# Editing a minibinder against the antitoxin RelB

Target, RelB from the Terrabacteria group (possibly a single domain): MAVVPLGEVRNRLSEYVAEVELTHERITITRHGHPAAVLISADDLASIEETLEVLRTPGASEAIREGLADVAAGRFVSNDEIRNRYTAR

Starting binder, 90 residues: MSKKEKELLKLYPALLQILEEILEEVKDDPEKAKKARKAKKKLKKEFKKEAKENGDIESIFLAFLDVLEESGFDKYNVAGEKVYDKIKKQ

Folding the sequences together gives this model.
Amino acid sequence: MAVVPLGEVRNRLSEYVAEVELTHERITITRHGHPAAVLISADDLASIEETLEVLRTPGASEAIREGLADVAAGRFVSNDEIRNRYTAR
Amino acid sequence: MSKKEKELLKLYPALLQILEEILEEVKDDPEKAKKARKAKKKLKKEFKKEAKENGDIESIFLAFLDVLEESGFDKYNVAGEKVYDKIKKQ
Repeated sequence: MAVVPLGEVRNRLSEYVAEVELTHERITITRHGHPAAVLISADDLASIEETLEVLRTPGASEAIREGLADVAAGRFVSNDEIRNRYTAR
Repeated sequence: MSKKEKELLKLYPALLQILEEILEEVKDDPEKAKKARKAKKKLKKEFKKEAKENGDIESIFLAFLDVLEESGFDKYNVAGEKVYDKIKKQ
């Protein structure tokens, strides 16, 4: 994670915006030698918010873990079998 | 916000999380990682379409199955079904 003084970010803002978009890394912006802000891509922020939504949805994380455990154990079915459950209704 | 919108906004992030788990598992295989990233983009496109059209969560779940099959990750369909069932029961 890069640490850059505010003055440098101000002088080269477009370059730092392109960098976070391309690399998906964050830039900590300092003022008077102290962390003051973070530059992050809009896509990375959206991903964080989507993860938070999963965590706040009751039972969702557990259902994901259980499903992934089934895959790891070789317990899975064809897509057609699942689709038939919803199209035959 | 309607019940359909609430369900869609809960299901999409959970299905996307499954694709994120797949990507993490295959990240060292460039071709599989490329397919996983493409699957995420396609699911996002389908989510935006369903949100605009007031689609049911069943539609995005069926789209998720299509995305998995096209990308070679169809064995993960059971994880998607567990999440779908969990959210639908709420």

The site was largely helical. Binder helix 1 lay along target residues Glu50 to Leu68, helix 3 met target Asn79, Ile82, Arg83 and Tyr86, and helix 4 spanned both regions. All structures and outcomes were computed rather than measured, so experiments might show different effects on binding.

## 1. P13S+D74G+K82H

P13S+D74G+K82H was predicted to weaken binding relative to the starting design. Binder Pro13 had rested against target Glu50 and Glu53, whereas serine only grazed target Leu55. Histidine reduced binder Lys82's salt bridge with target Asp70 to a hydrogen bond, and D74G removed a marginal contact. Either of the first two losses could have mattered.

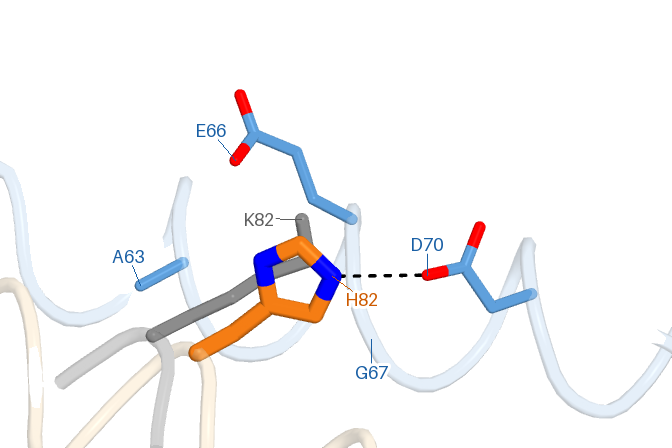
K82H beside target Ala63, Glu66, Gly67 and Asp70, with the old side chain gray, the new one orange and target residues blue. Dashes in these pictures mark polar contacts in a single prediction; the text counts only contacts that most of the models share.

## 2. K10D+V83I

The K10D+V83I variant was expected to bind far less avidly than the running best, still the starting design. Binder Asp10 hydrogen-bonded to target Thr57, and binder Ile83 kept valine's contacts with target Ala63 and Ile64. These contacts did not explain the decline, though added negative charge near an acidic target helix, or extra bulk, may have contributed.

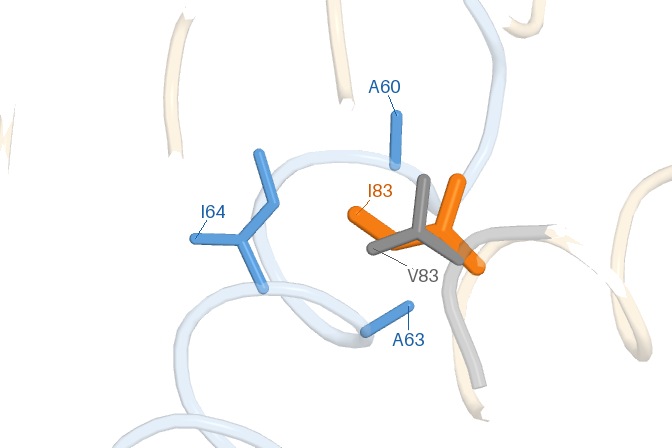
V83I with target Ala60, Ala63 and Ile64.

## 3. P13G+N77G+I87F

The modelled grip of the P13G+N77G+I87F variant loosened greatly. Binder Gly13 lost proline's packing, and binder Gly77 lost hydrogen bonds to target Asn79 and the target Val77 backbone. Binder Phe87 settled against target Thr57. Glycine may also have made the helices more flexible, but the individual effects could not be separated.

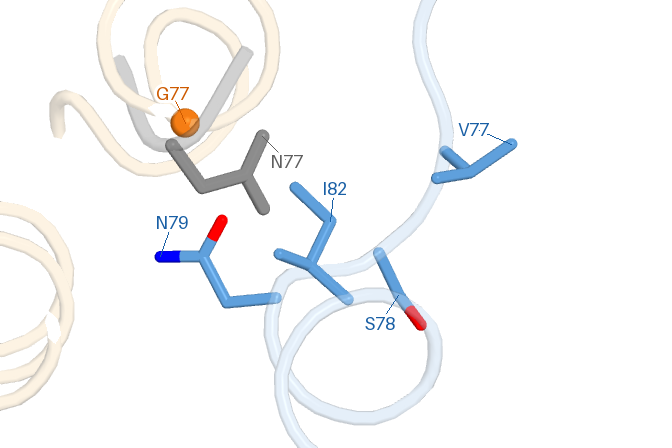
N77G with target Val77, Ser78, Asn79 and Ile82.

## 4. K44Q+K82R+Y84H

K44Q+K82R+Y84H amounted to a neutral change in predicted binding. Binder Arg82 formed salt bridges with target Glu66 and Asp70 but gave up packing against target Ala63 and Gly67. Binder His84 gained a hydrogen bond to target Tyr86 as binder Glu81 lost one, and K44Q removed a faint contact with target Asp43. Gains and losses plausibly cancelled.

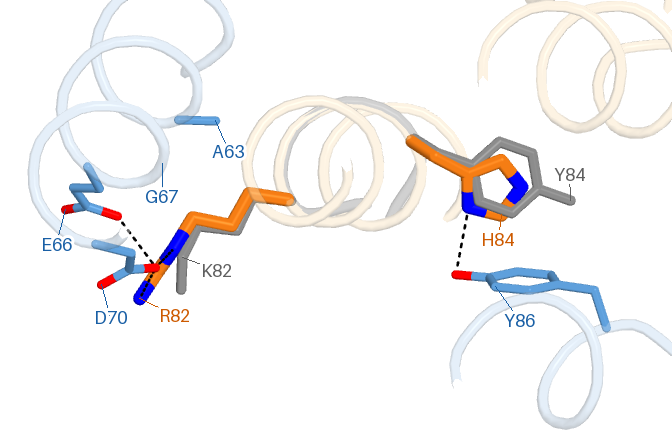
K82R and Y84H with target Glu66, Asp70 and Tyr86.

## 5. K75L+Q90M

Bearing K75L+Q90M, the binder was predicted to bind much less strongly. Binder Lys75 had lain against target Val71 and Phe76, and binder Gln90 had hydrogen-bonded to the backbone of target Pro58, a bond that methionine's side chain cannot donate. The variant could not be placed reliably on the target, leaving the cause unresolved.

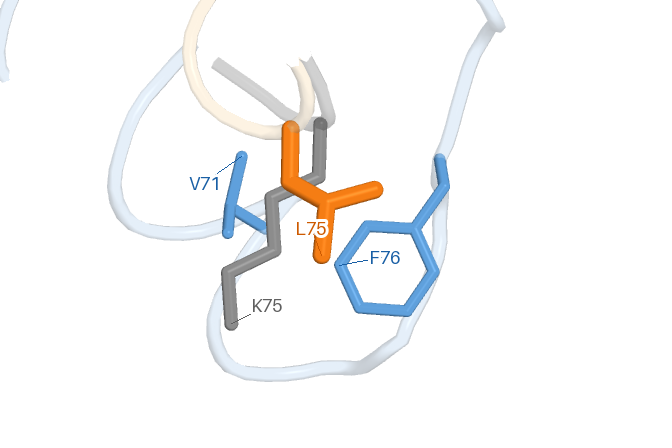
K75L with target Val71 and Phe76.

## 6. N77G+E81K+D85E

With N77G+E81K+D85E applied, binding was expected to persist about unchanged. Binder Gly77 again lost asparagine's hydrogen bonds, and binder Lys81 replaced a salt bridge to target Arg85 with a like-charge approach. Binder Glu85 preserved a hydrogen bond to target Tyr86. The contacts did not account for this tolerance, which suggested that the lost bonds were dispensable here.

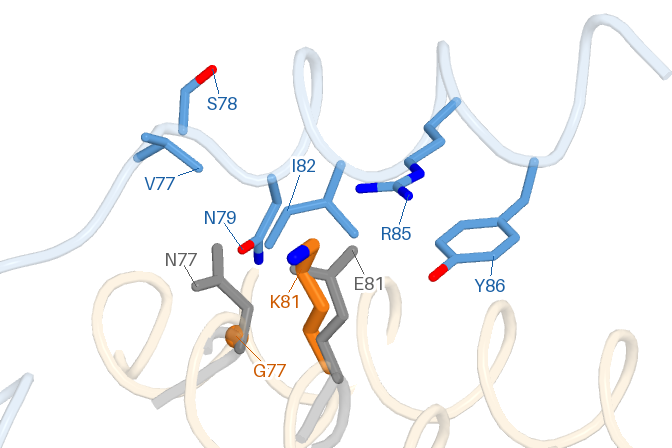
E81K and N77G with target Val77, Asn79, Ile82, Arg85 and Tyr86.

## 7. K10F+A14G+K82P

K10F+A14G+K82P was predicted to weaken binding sharply. Binder Phe10 spread from target Thr57 onto Gly59 and Ala60, while binder position 14 remained marginal. Binder Pro82 could not keep the salt bridge to target Asp70. Proline lacks a backbone amide hydrogen and glycine is flexible, so helices 4 and 1 may also have suffered.

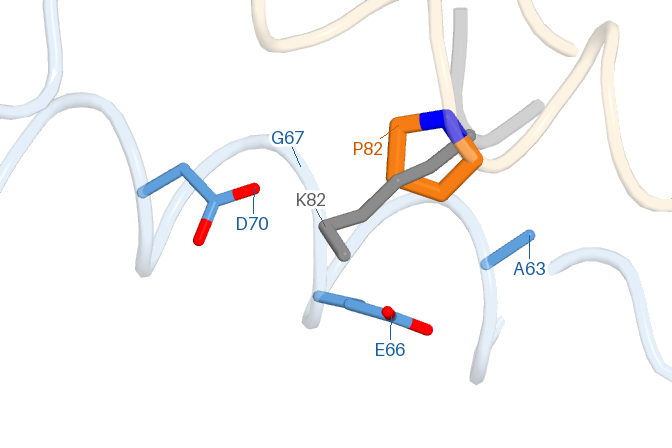
K82P with target Ala63, Glu66, Gly67 and Asp70.

## 8. L16F+F61L+E69H

The L16F+F61L+E69H variant was expected to bind about as well as the running best. The smaller binder Leu61 kept target Tyr86 but lost target Ile82, and E69H removed a salt bridge to target Arg83. Binder Phe16 added packing against target Ser47, which, with new hydrogen bonds from helix 1, may have compensated.

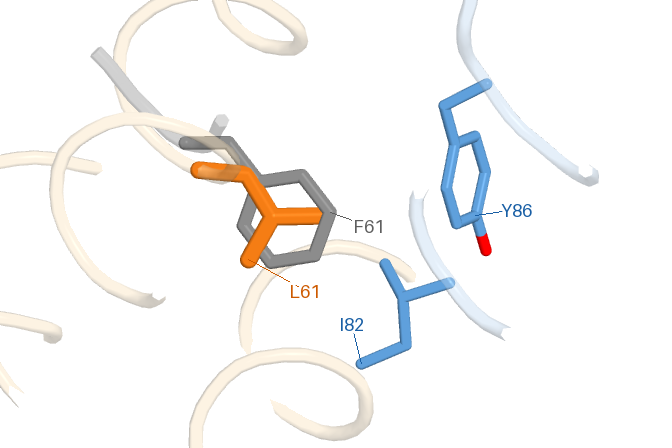
F61L with target Ile82 and Tyr86.

## 9. A79V+K86P

The computed grip of the A79V+K86P variant loosened severely. Binder Ala79 had sat against target Gly67, and binder Lys86 against target Gly59. No dependable bound arrangement emerged. A branched valine might have crowded the close approach to glycine, or proline might have distorted helix 4.

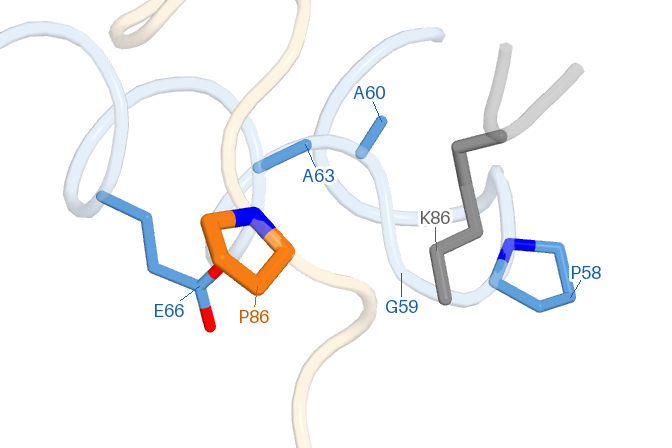
K86P with target Pro58, Gly59 and Ala63, the variant overlaid on the earlier design's pose.

## 10. K10R+L65V

K10R+L65V was essentially neutral for predicted binding. Binder Arg10 retained lysine's charge and its contact with target Thr57. Binder Val65 rested on target Asn79, without leucine's backbone hydrogen bond to that residue or its reach to target Ile82. A new hydrogen bond from binder Glu69 to target Asn79 perhaps offset this.

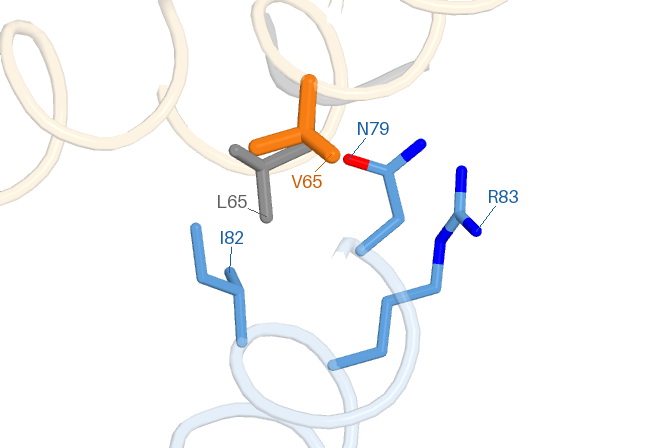
L65V with target Asn79, Ile82 and Arg83.

## 11. K10R+A14L+E21I

Carrying K10R+A14L+E21I, the binder was modelled as binding less strongly. Binder Leu14 gained packing against target Val54 and Ala60, binder Ile21 stayed on target Leu68, and binder Arg10 only brushed target Glu53 and Thr57. Since K10R had been tolerated in design 10, the new hydrophobic residues were the likelier cause, although their contacts did not show why.

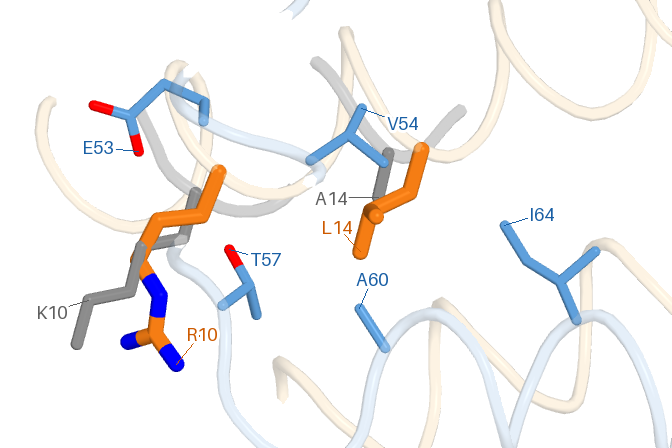
A14L and K10R with target Glu53, Val54, Thr57 and Ala60.

## 12. L16K+K86S

When L16K+K86S was applied, computed affinity stayed about the same. Binder Lys16 exchanged packing against target Glu50 for a salt bridge and hydrogen-bonded to target Ser47. The short binder Ser86 only skimmed the region around target Gly59. The new polar bonds may have been offset by that loss or by the cost of shedding water.

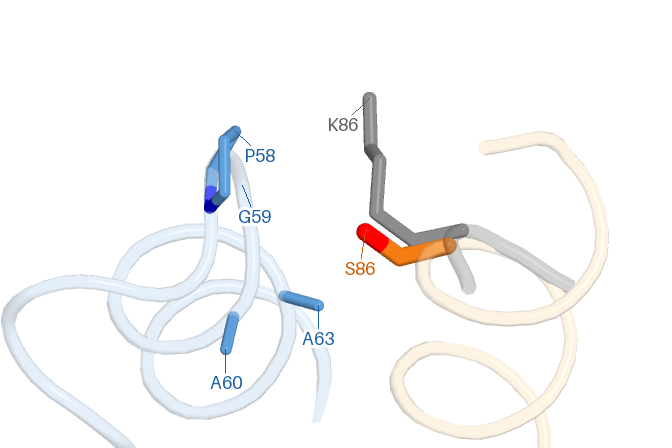
K86S with target Pro58, Gly59, Ala60 and Ala63.

## 13. K44R+Y76F

K44R+Y76F was predicted to strengthen binding. Binder Lys44, in helix 2, had scarcely reached target Asp43. Arginine formed salt bridges with target Asp43 and Glu50, hydrogen-bonded to target Ser47 and packed against target Ala46. Its broad guanidinium group can engage several oxygens at once, which suited this acidic patch.

Binder Phe76 kept tyrosine's contacts with target Leu68 and Val71, and binder Gln17 gained a hydrogen bond to target Thr51. The contacts pointed toward arginine, but neither edit was tested alone. Both were carried forward in the new running best.

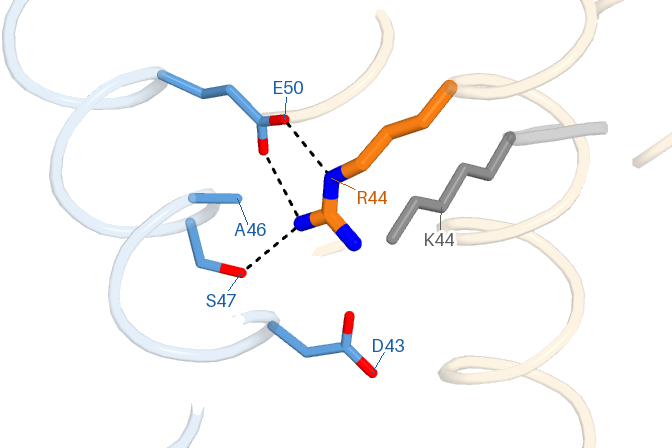
K44R with target Asp43, Ala46, Ser47 and Glu50.

## 14. L65E+V83D

The L65E+V83D variant was expected to bind far less avidly than the running best. Binder Leu65 had covered target Ile82, and binder Val83 had covered target Ala63 and Ile64. The new complex was too uncertain to interpret, but burying carboxylates against these nonpolar surfaces would probably be costly.

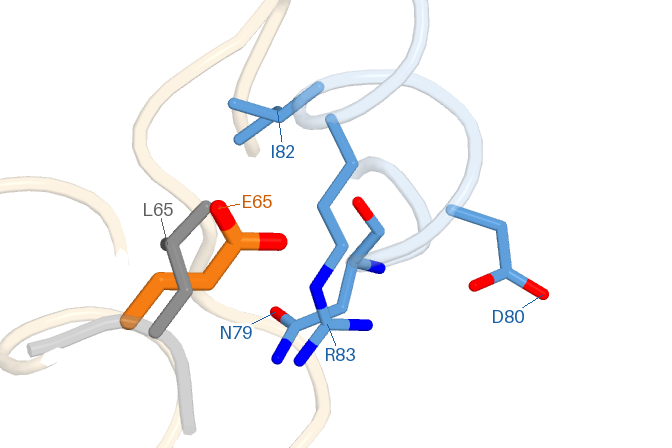
L65E with target Asn79, Asp80, Ile82 and Arg83, the variant overlaid on the earlier design's pose.

## 15. A14S+F61I+Y84M

The predicted grip of the A14S+F61I+Y84M variant loosened. Binder Ile61 lost target Ile82, binder Met84 picked it up, and both touched target Tyr86. Binder Ser14 remained peripheral. Positions 61 and 84 had each tolerated a different replacement, so losing both aromatic rings together may have mattered, as may serine's weaker preference for helices.

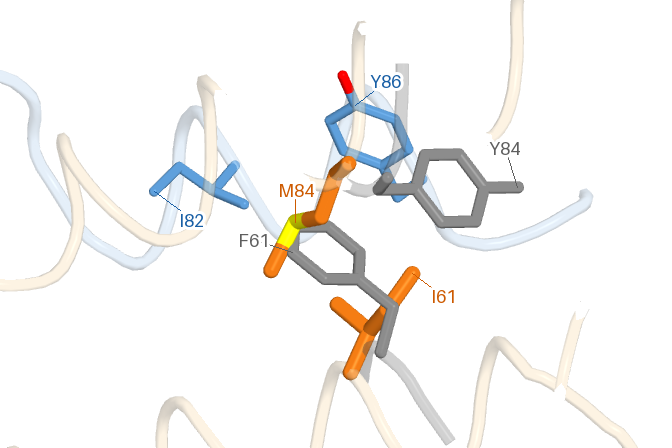
F61I and Y84M with target Ile82 and Tyr86.

## 16. L62V+K86E

L62V+K86E counted as neutral for modelled binding. Binder Val62 lost leucine's slight contact with target Tyr86. Binder Glu86 lay against target Gly59 and Ala63, as lysine had in the running best. Those partners are uncharged, which may explain why the charge reversal was tolerated.

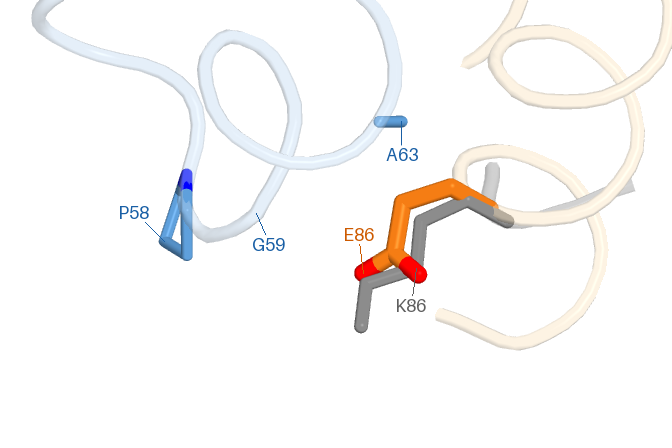
K86E with target Pro58, Gly59 and Ala63.

## 17. L62F+A63I+K86R

Bearing L62F+A63I+K86R, the binder was predicted to bind more strongly. Where leucine had hardly reached the target, binder Phe62 packed against target Arg83, Tyr86 and Thr87. Binder Ile63 made no persistent target contact, and binder Arg86 kept lysine's partners. Binder Glu69 traded its salt bridge with target Arg83 for a hydrogen bond to target Asn79. The broad aromatic ring offered the simplest explanation, though its effect was not isolated. All three edits entered the running best.

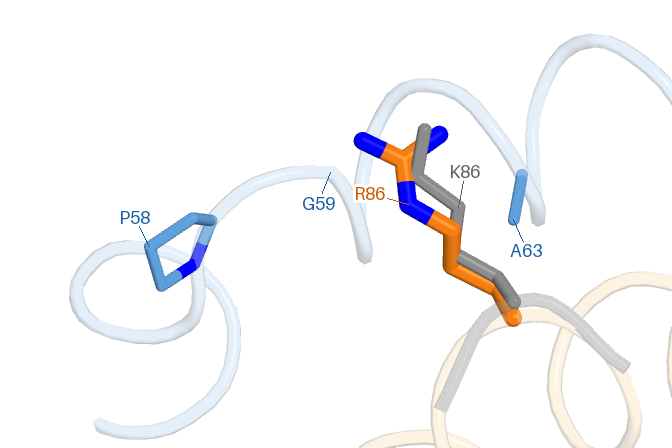
K86R with target Pro58, Gly59 and Ala63.

## 18. P13S+R44K+R86K

With P13S+R44K+R86K applied, binding was expected to weaken greatly. Binder Lys44 lost arginine's entire network on the acidic patch, and binder Ser13 lost proline's packing against target Glu50 and Glu53. Binder Lys86 kept target Gly59 but not Ala63. Position 86 had accepted several side chains, so the two losses around target Glu50 were the more probable cause.

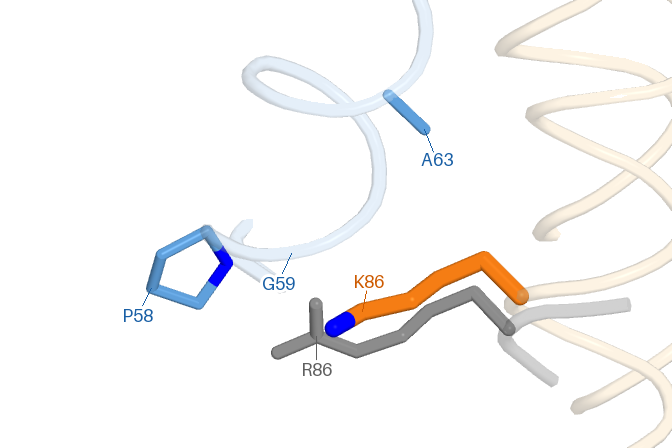
R86K with target Pro58, Gly59 and Ala63.

## The final design

Design 17 was the best overall. It carried K44R+L62F+A63I+Y76F+K86R and was predicted to bind far better than the starting design, with a confidently modelled interface.

Final binder: MSKKEKELLKLYPALLQILEEILEEVKDDPEKAKKARKAKKKLRKEFKKEAKENGDIESIFFIFLDVLEESGFDKFNVAGEKVYDRIKKQ

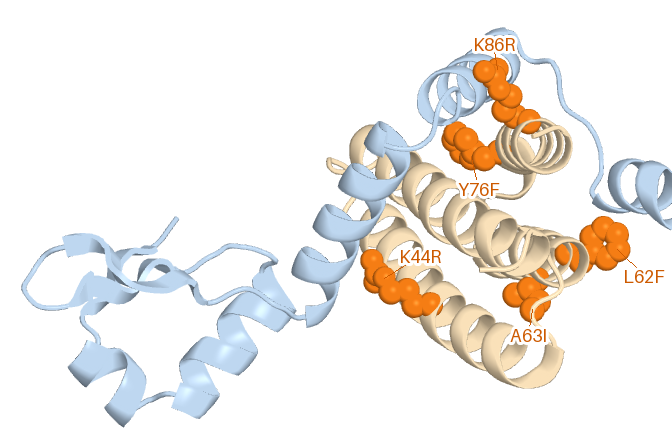
The final complex, with the target pale blue, the binder pale orange and side chains that differ from the start as orange spheres.

## What RelB wants from a binder

The predictions favored long or broad side chains at both ends of the site: arginine at binder position 44, facing target Asp43, Ser47 and Glu50, and phenylalanine at position 62, facing target Arg83, Tyr86 and Thr87. Every design combined edits, so these assignments remained inferences.

Between the ends, the favored binder kept compact, nonpolar Ala79 and Val83 against target Ala63, Ile64 and Gly67. It also had an aromatic residue at position 76 against target Leu68 and Val71, and a positive residue at 82 for target Asp70. Binder Pro13 and at least one aromatic ring at 61 or 84 appeared worth retaining, as, less clearly, did binder Lys75 and Gln90. Binder positions 16, 69 and 81 were more permissive, as was 86 apart from proline.

The predictions disfavored designs that introduced proline into helix 4, replaced binder Pro13 or Ala14, or put acidic side chains against the target's nonpolar surfaces at Ile64 and Ile82.